Substitutions in a minibinder against MaoC

The starting design was an 80-residue minibinder against MaoC from Pseudomonadota.

Target sequence: MSDQVVEAMGRLTVGESYTVRKTISESDVYLYAGIVGDFHPNHVDEEYAVKHLGRRVAHGALLPGFVSRATVDMIGERLNPPGYAAQEFRLKMISPVFIGDTINTTVTVSGLDPERRKVVMTTEIRVGDRLCAVGDTTVKILRPVEEYASAGSEGRVGSNR

Starting binder: SKRLRRRFNVTFVAQLAAILRRHADTSLPPADATMVYGILDEAERDVRTAPDSEAAVDRLWDGLDTVPELSGRGPNRWFF

Co-folded model of the target and the binder:
């Protein structure tokens, strides 16, 4: 286990948290639908969505992106060097996020594993007092560039490890 | 190590339980809230004592799936 990984993890504390706020717009949902090809009428057909859900809803699959953003904002700088990559998202959808809702995405450090180079965080997504999703996420701290890269000056290797 | 992993799972379950108890206190019908409190109390004991704490976390998720308002089967105003 390298000193750089130990130093990075030493900057984190179990129980610390960070919250990111974002209003989910119609443009956000339609852009996401276009990127991934998910045009289910829940997201893009107002009459269908009103009948079935009350309002058009954001894709459940869009929400992990905001978990990732909260992670970047909380720990991205502190884990660089050596950097990190996402390893696992688990998110249980409890209530829909509707177009126009402002979500608050909170990540809270629940585990620091220096041997496996993992940071585990509990996740929560809310609209006001309404709980929309809960779960956890894991990021993996990368091996330092000098341990990974072959001999040579400043050879950095792009890696999500 | 198993001991380190158990510590992580205990912390996660405690943090998740705090979130879900708050939700049950403020937003769930009384029957669903009662189910949630029981599930969370058992999960907090289970994660500390089970031979495999990862399996205890899995049982917690399975238990939460039985609660109508957490599984999409309930008559909450967001779905009906």
């Amino acid at each position: 286990m390298s000193d750089q990984v130990v130093e990075a993890m030493g900057r984190l504390t179990v129980g610390e948290s960070y919250t990111v706020r974002k209003t989910i717009s119609e443009s956000d949902v339609y852009l996401y639908a276009g990127i991934v090809g998910d045009f289910h009428p829940n997201h893009v057909d107002e009459e269908y969505a009103v009948k079935h859900l009350g309002r058009r809803v954001a894709h459940g699959a869009l929400l992990p992106g905001f978990v990732s953003r909260a992670t970047v904002d909380m720990i991205g700088e502190r884990l660089n060097p050596p950097g990190y990559a996402a390893q696992e998202f688990r998110l249980k959808m409890i209530s829909p996020v509707f177009i126009g809702d402002t979500i608050n995405t909170t990540v809270t450090v629940s585990g620091l594993d220096p041997e496996r180079r993992k940071v585990v965080m509990t996740t929560e997504i809310r609209v006001g007092d309404r709980l929309c999703a809960v779960g956890d996420t894991t990021v993996k701290i990368l091996r330092p560039v000098e341990e990974y890269a072959s001999a040579g000056s400043e050879g950095r290797v792009g890696s999500n490890r | 190590s198993k001991r380190l992993r158990r510590r992580f799972n205990v912390t996660f379950v405690a943090q998740l339980a705090a979130i879900l108890r708050r939700h049950a206190d403020t937003s769930l019908p009384p029957a669903d809230a009662t189910m949630v409190y029981g599930i969370l109390d058992e999960a907090e004991r289970d994660v500390r004592t089970a031979p495999d704490s990862e399996a205890a976390v899995d049982r917690l998720w399975d238990g939460l799936d039985t609660v109508p308002e957490l599984s999409g089967r309930g008559p909450n105003r967001w779905f009906f």

The binder's first helix lay across the target's strands, with Phe8 against target residues Gly111 to Asp113, Phe12 and Gln15 at Thr122, Leu16 on Val134, and Ile19 and His23 on Leu131. From its third helix, Trp61 and Asp65 met target Lys92, while Trp78 and Phe79 in its tail rested on target Pro96. All structures and all reported gains, losses and ties are computational estimates, not measurements.

Round 1 changed leucine 16 to lysine, and the short version was likely much worse binding. Leu16 had packed on target Val134, whereas the lysine variant could not be placed reliably. A charge was probably costly on this nonpolar patch.

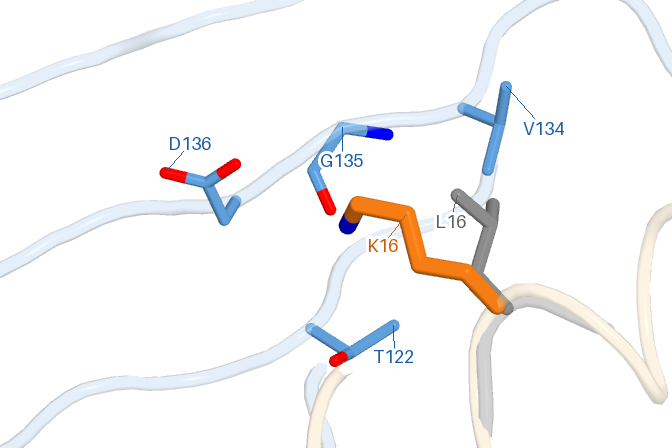
Leucine 16 to lysine near target Thr122 and Val134, with the old side chain gray, the new one orange and target residues blue. Each close-up shows one of several predicted models, with close polar atoms joined by dashes; only those that persist from model to model count as bonds in the text.

For the histidine 23 to glutamine variant in round 2, the interface was predicted to bind worse. Both side chains touched target Leu131, so the contacts did not explain the loss, though a flat ring may cover leucine better than a flexible amide.

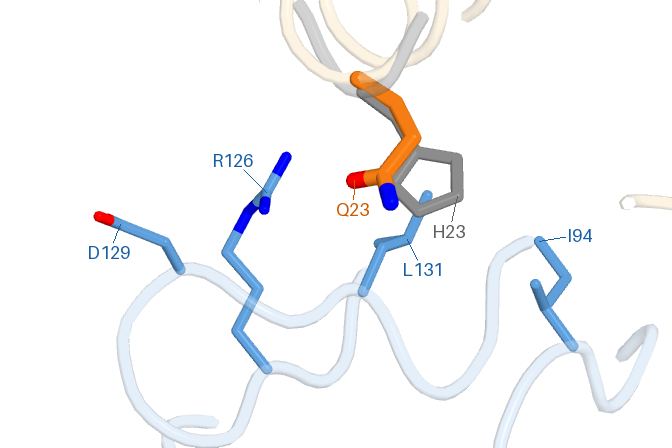
Histidine 23 to glutamine near target Ile94 and Leu131.

Following leucine 4 to glutamate and glutamate 69 to isoleucine in round 3, the modelled complex was less stable. Leu4 had packed on target Asp113, and its replacement put a negative charge beside Asp113 and Glu115. Binder position 69 only grazed target Ile94 either way. Repulsion was a plausible cause, but neither substitution was tested alone.

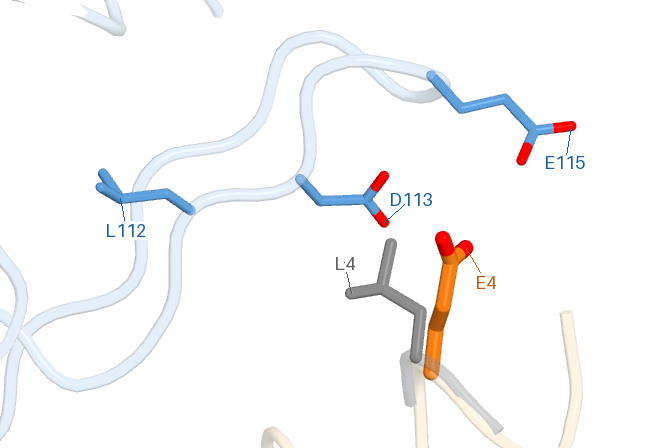
Leucine 4 to glutamate near target Asp113 and Glu115.

In round 4, the model suggested that histidine 23 to aspartate greatly hindered recognition of the target. No dependable pose emerged. A short, charged side chain would presumably cover target Leu131 poorly and might be repelled by nearby Asp129.

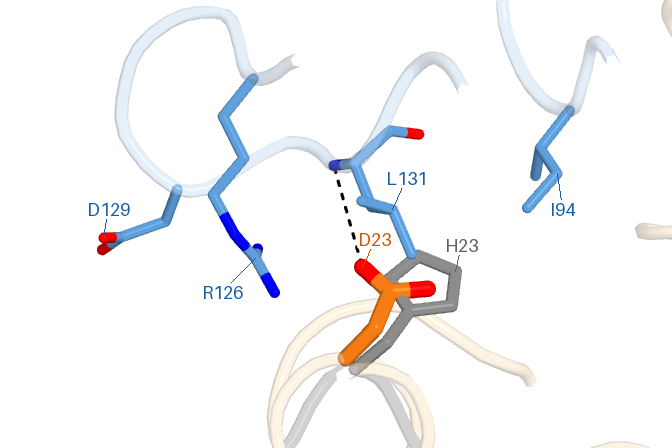
Histidine 23 to aspartate near target Asp129 and Leu131.

Carrying threonine 11 to asparagine in round 5, the binder was expected to attach less firmly. Asn11 kept the packing on target Ser110 and added a hydrogen bond to its backbone, so the contacts offered no explanation. Asparagine's poor fit in helices may have outweighed the bond.

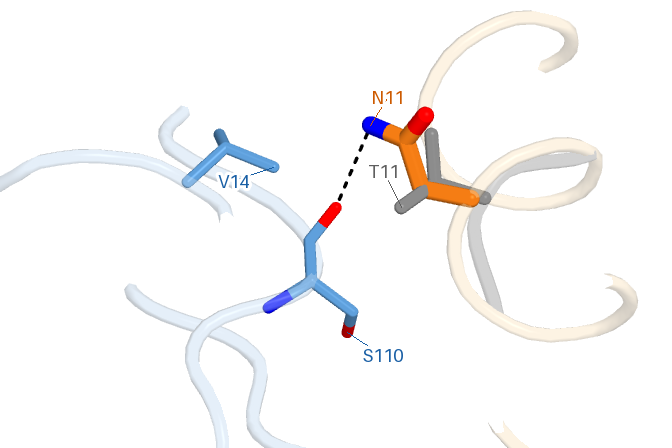
Threonine 11 to asparagine near target Val14 and Ser110.

Round 6 combined leucine 16 to alanine with histidine 23 to tyrosine, and the short version was likely worse binding. Tyr23 reached beyond target Leu131 to Ile94 and Arg130, but Ala16 only brushed Thr122 and Val134. Lost bulk at position 16 may have dominated, although the two effects could not be separated. The starting design remained the working design.

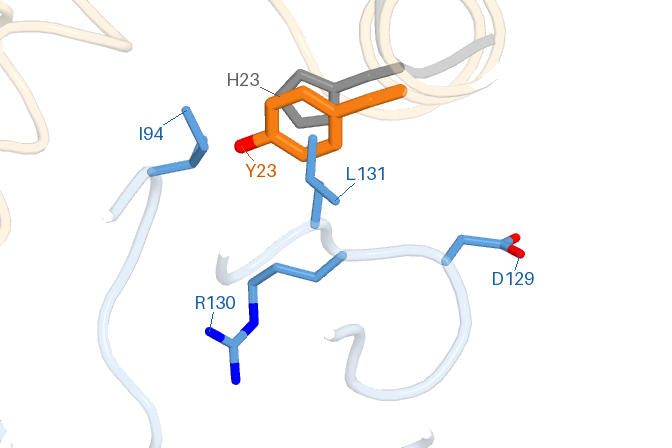
Histidine 23 to tyrosine near target Ile94, Arg130 and Leu131.

For the phenylalanine 12 to tyrosine variant in round 7, the interface was predicted to bind better. The ring still packed on target Thr122 and Asp136, no longer on Gly135, and its new hydroxyl could explain the gain through a hydrogen bond to Asp136. Elsewhere, binder Leu16 shifted from target Val134 to Thr122, Ile19 picked up Val134, His23 reached Ile94, and Leu4 left Asp113. This became the working design.

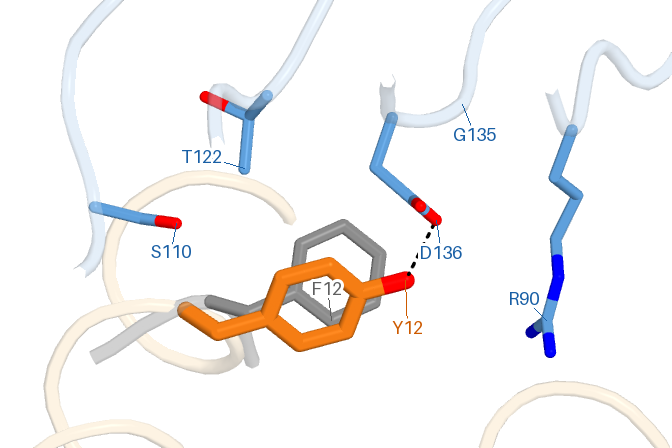
Phenylalanine 12 to tyrosine near target Thr122, Gly135 and Asp136.

Following phenylalanine 8 to asparagine and tryptophan 78 to tyrosine in round 8, the modelled complex was more stable. Asn8 traded the ring's broad packing for a hydrogen bond to the backbone of target Leu112, while staying on Gly111, and binder Leu4 regained Asp113. Tyr78 kept target Leu53 and touched Ser95 instead of Pro96. A small amide plausibly suited the strand's exposed backbone, but neither substitution could be credited alone. Both entered the working design.

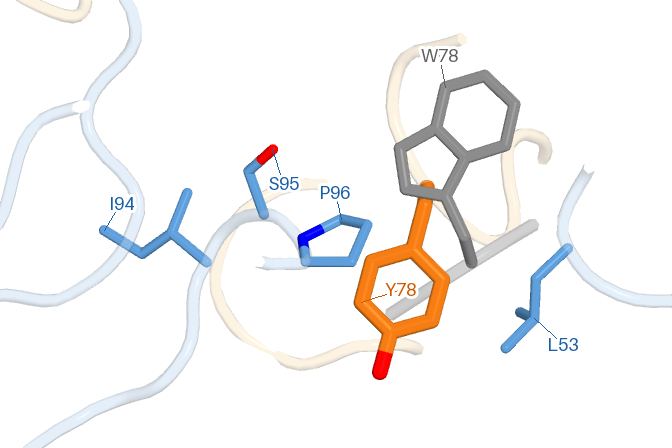
Tryptophan 78 to tyrosine near target Leu53, Ser95 and Pro96.

In round 9, the model suggested that asparagine 8 to histidine hindered recognition. His8 kept the hydrogen bond to target Leu112 and packed more widely, on Gly111 through Asp113, but binder Leu4 lost Asp113. The ring may have crowded its neighbour, so Asn8 stayed.

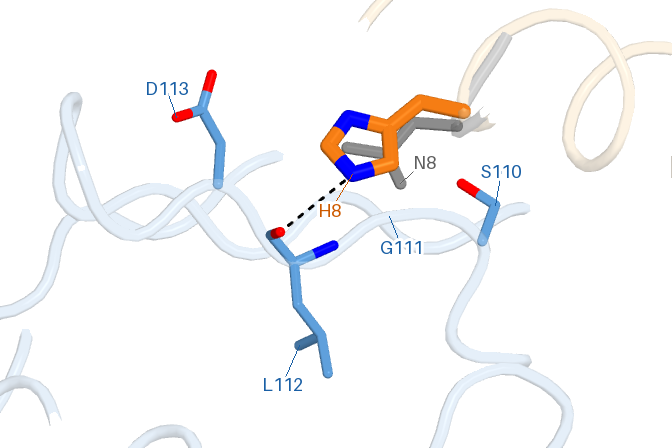
Asparagine 8 to histidine near target Gly111, Leu112 and Asp113.

Carrying aspartate 41 to alanine and phenylalanine 79 to tyrosine in round 10, the binder was expected to attach about as firmly. Position 41, in the second helix, had no lasting target contact in either form. Phe79 had only skimmed target Ile94 and Ser95, and Tyr79 found no stable partner. Neither was kept.

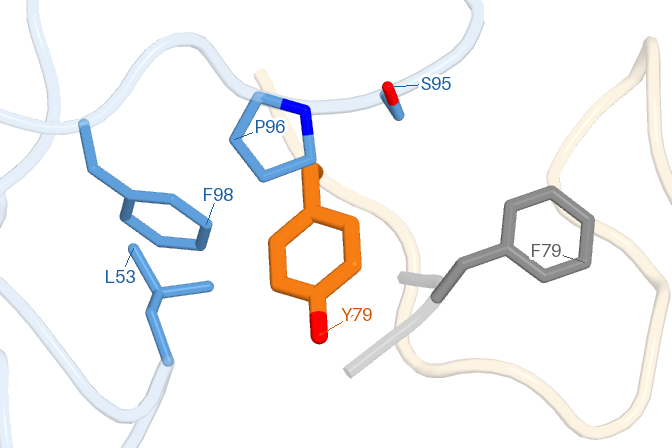
Phenylalanine 79 to tyrosine near target Ser95 and Pro96, with the old binder overlaid on the new pose.

Round 11 tested phenylalanine 79 to tyrosine alone, and the short version was likely no change. The ring now grazed target Gly60, Met93 and Pro96, suggesting a loosely placed tail with no fixed partner for a hydroxyl.

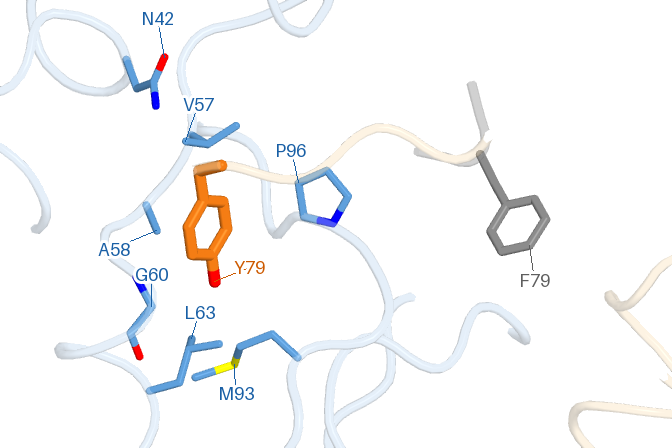
Phenylalanine 79 to tyrosine near target Gly60, Met93 and Pro96, with the old binder overlaid on the new pose.

For the variant with arginine 22 to lysine and phenylalanine 79 to tyrosine in round 12, the interface was predicted to bind much as before. Lys22 lost the salt bridge to target Asp129 and stayed against the similarly charged Arg126, while Tyr79 packed on Ile94. Either the salt bridge mattered little or the changes offset each other. Neither was adopted.

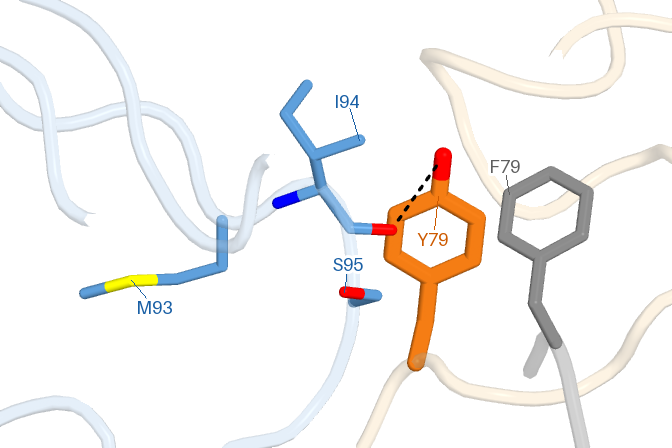
Phenylalanine 79 to tyrosine near target Met93, Ile94 and Ser95, with the old binder overlaid on the new pose.

Following leucine 16 to lysine in round 13, this time alongside Asn8, Tyr12 and Tyr78, the modelled complex was far less stable. Lys16 exchanged packing on target Thr122 for a hydrogen bond to the backbone of Gly135, and binder Gln15 lost Thr108. That bond probably could not repay the cost of burying a charge.

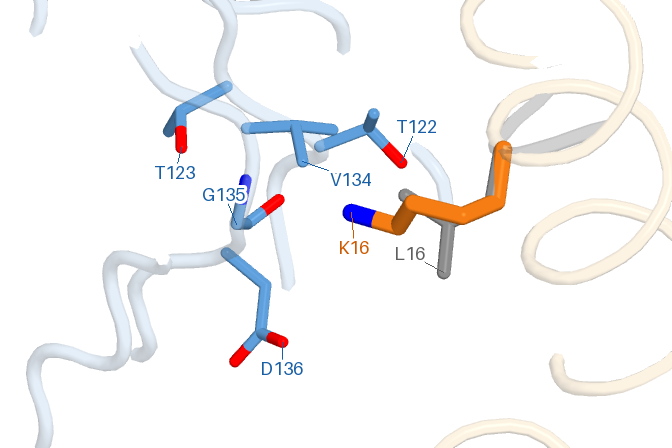
Leucine 16 to lysine near target Thr122, Val134 and Gly135.

In round 14, the model suggested that proline 51 to aspartate did not appreciably affect recognition. This binder loop position made no persistent target contact before or after, and the proline stayed.

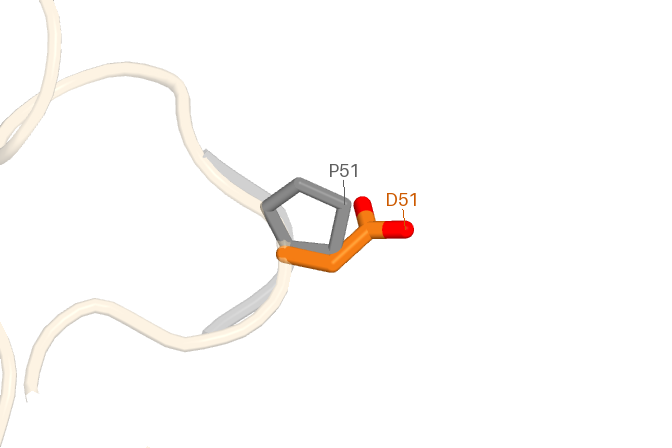
Proline 51 to aspartate, with no target residue close enough to be drawn.

Carrying arginine 5 to glutamate and tyrosine 78 to leucine in round 15, the binder was expected to attach with similar firmness. Glu5 removed a like-charge pairing with target Arg116 but hardly reached it and formed no salt bridge. Leu78 gave up packing on target Leu53 and Ser95 for glancing contact with Ser95, Pro96 and Phe98. The effects may have been small or cancelled out, and neither substitution was retained.

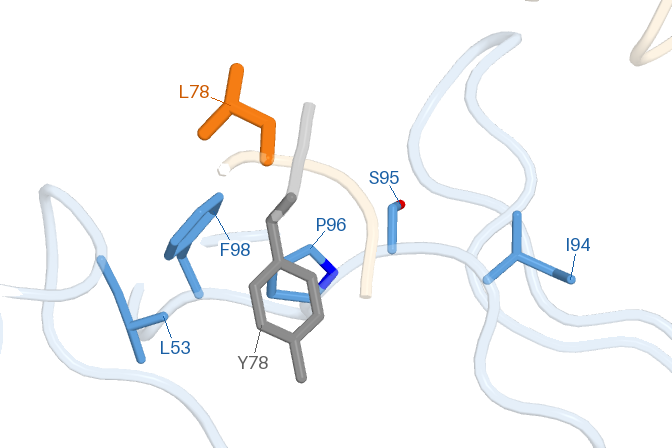
Tyrosine 78 to leucine near target Leu53, Ser95, Pro96 and Phe98.

Round 16 changed tyrosine 78 to phenylalanine, and the short version was likely no change. The ring moved from target Leu53 and Ser95 to Ile94 and Pro96. The hydroxyl seemed dispensable, with alternative packing available nearby, but Tyr78 remained in the working design.

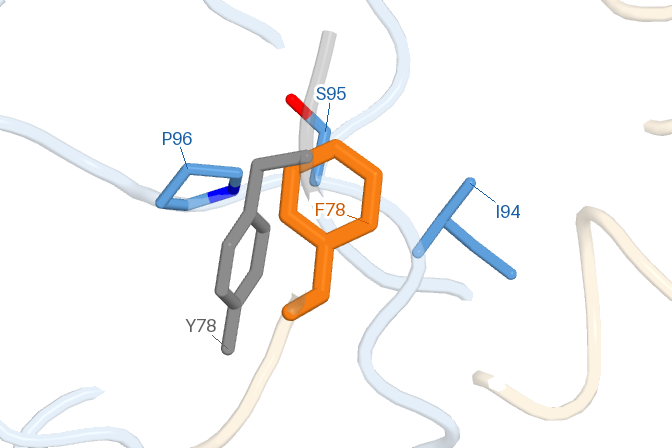
Tyrosine 78 to phenylalanine near target Ile94, Ser95 and Pro96, with the old binder overlaid on the new pose.

For the variant with isoleucine 19 to leucine and phenylalanine 80 to leucine in round 17, the interface was predicted to bind worse. Leu19 stayed on target Glu124 and gained a hydrogen bond from its backbone to Arg126, but lost Leu131 and Val134. Leu80 lost the phenylalanine's contact with target Phe98. Either loss of nonpolar packing could have been responsible.

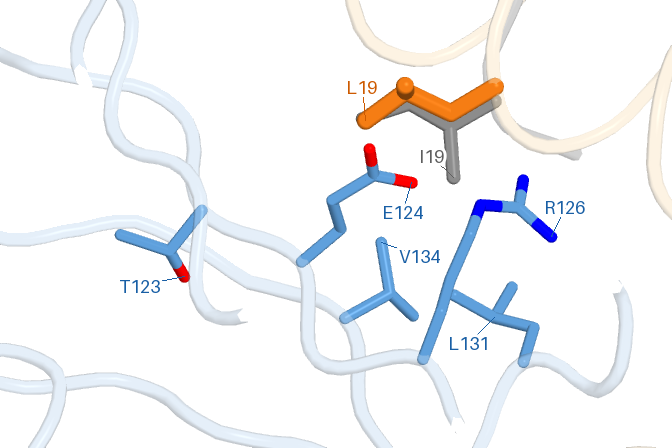
Isoleucine 19 to leucine near target Glu124, Arg126, Leu131 and Val134.

The best design overall was the one from round 8, carrying phenylalanine 8 to asparagine, phenylalanine 12 to tyrosine and tryptophan 78 to tyrosine. It was predicted to bind far better than the start, with a confidently modelled interface.

Final binder: SKRLRRRNNVTYVAQLAAILRRHADTSLPPADATMVYGILDEAERDVRTAPDSEAAVDRLWDGLDTVPELSGRGPNRYFF

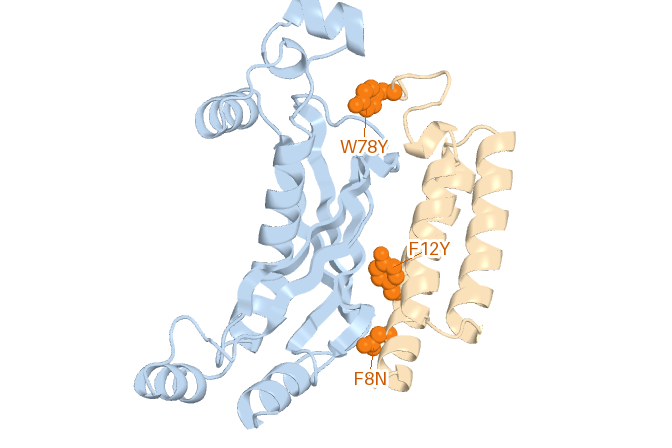
The whole final complex, with the target pale blue, the binder pale orange and side chains that differ from the start as orange spheres.

The predictions favored a first helix that matched the mixed chemistry of the target's strands. At binder position 12 they favored an aromatic ring with a hydroxyl for target Asp136, and at position 8 a small amide for the Leu112 backbone. They favored nonpolar bulk from Leu16 and Ile19 over target Thr122, Val134 and Leu131, though Ile19 was only changed in a pair. Histidine at 23 and threonine at 11 fared better than their single replacements. Binder Gln15 hydrogen bonded to target Val109 and Thr122, and Trp61 and Asp65 held Lys92, but these were never varied. Binder positions 41, 51, 78 and 79 appeared tolerant.

The predictions argued most strongly against lysine at 16 and aspartate at 23, and more tentatively against an acid at 4, beside target Asp113 and Glu115. An added hydrogen bond was no guarantee of better predicted binding, particularly when it came at the expense of packing.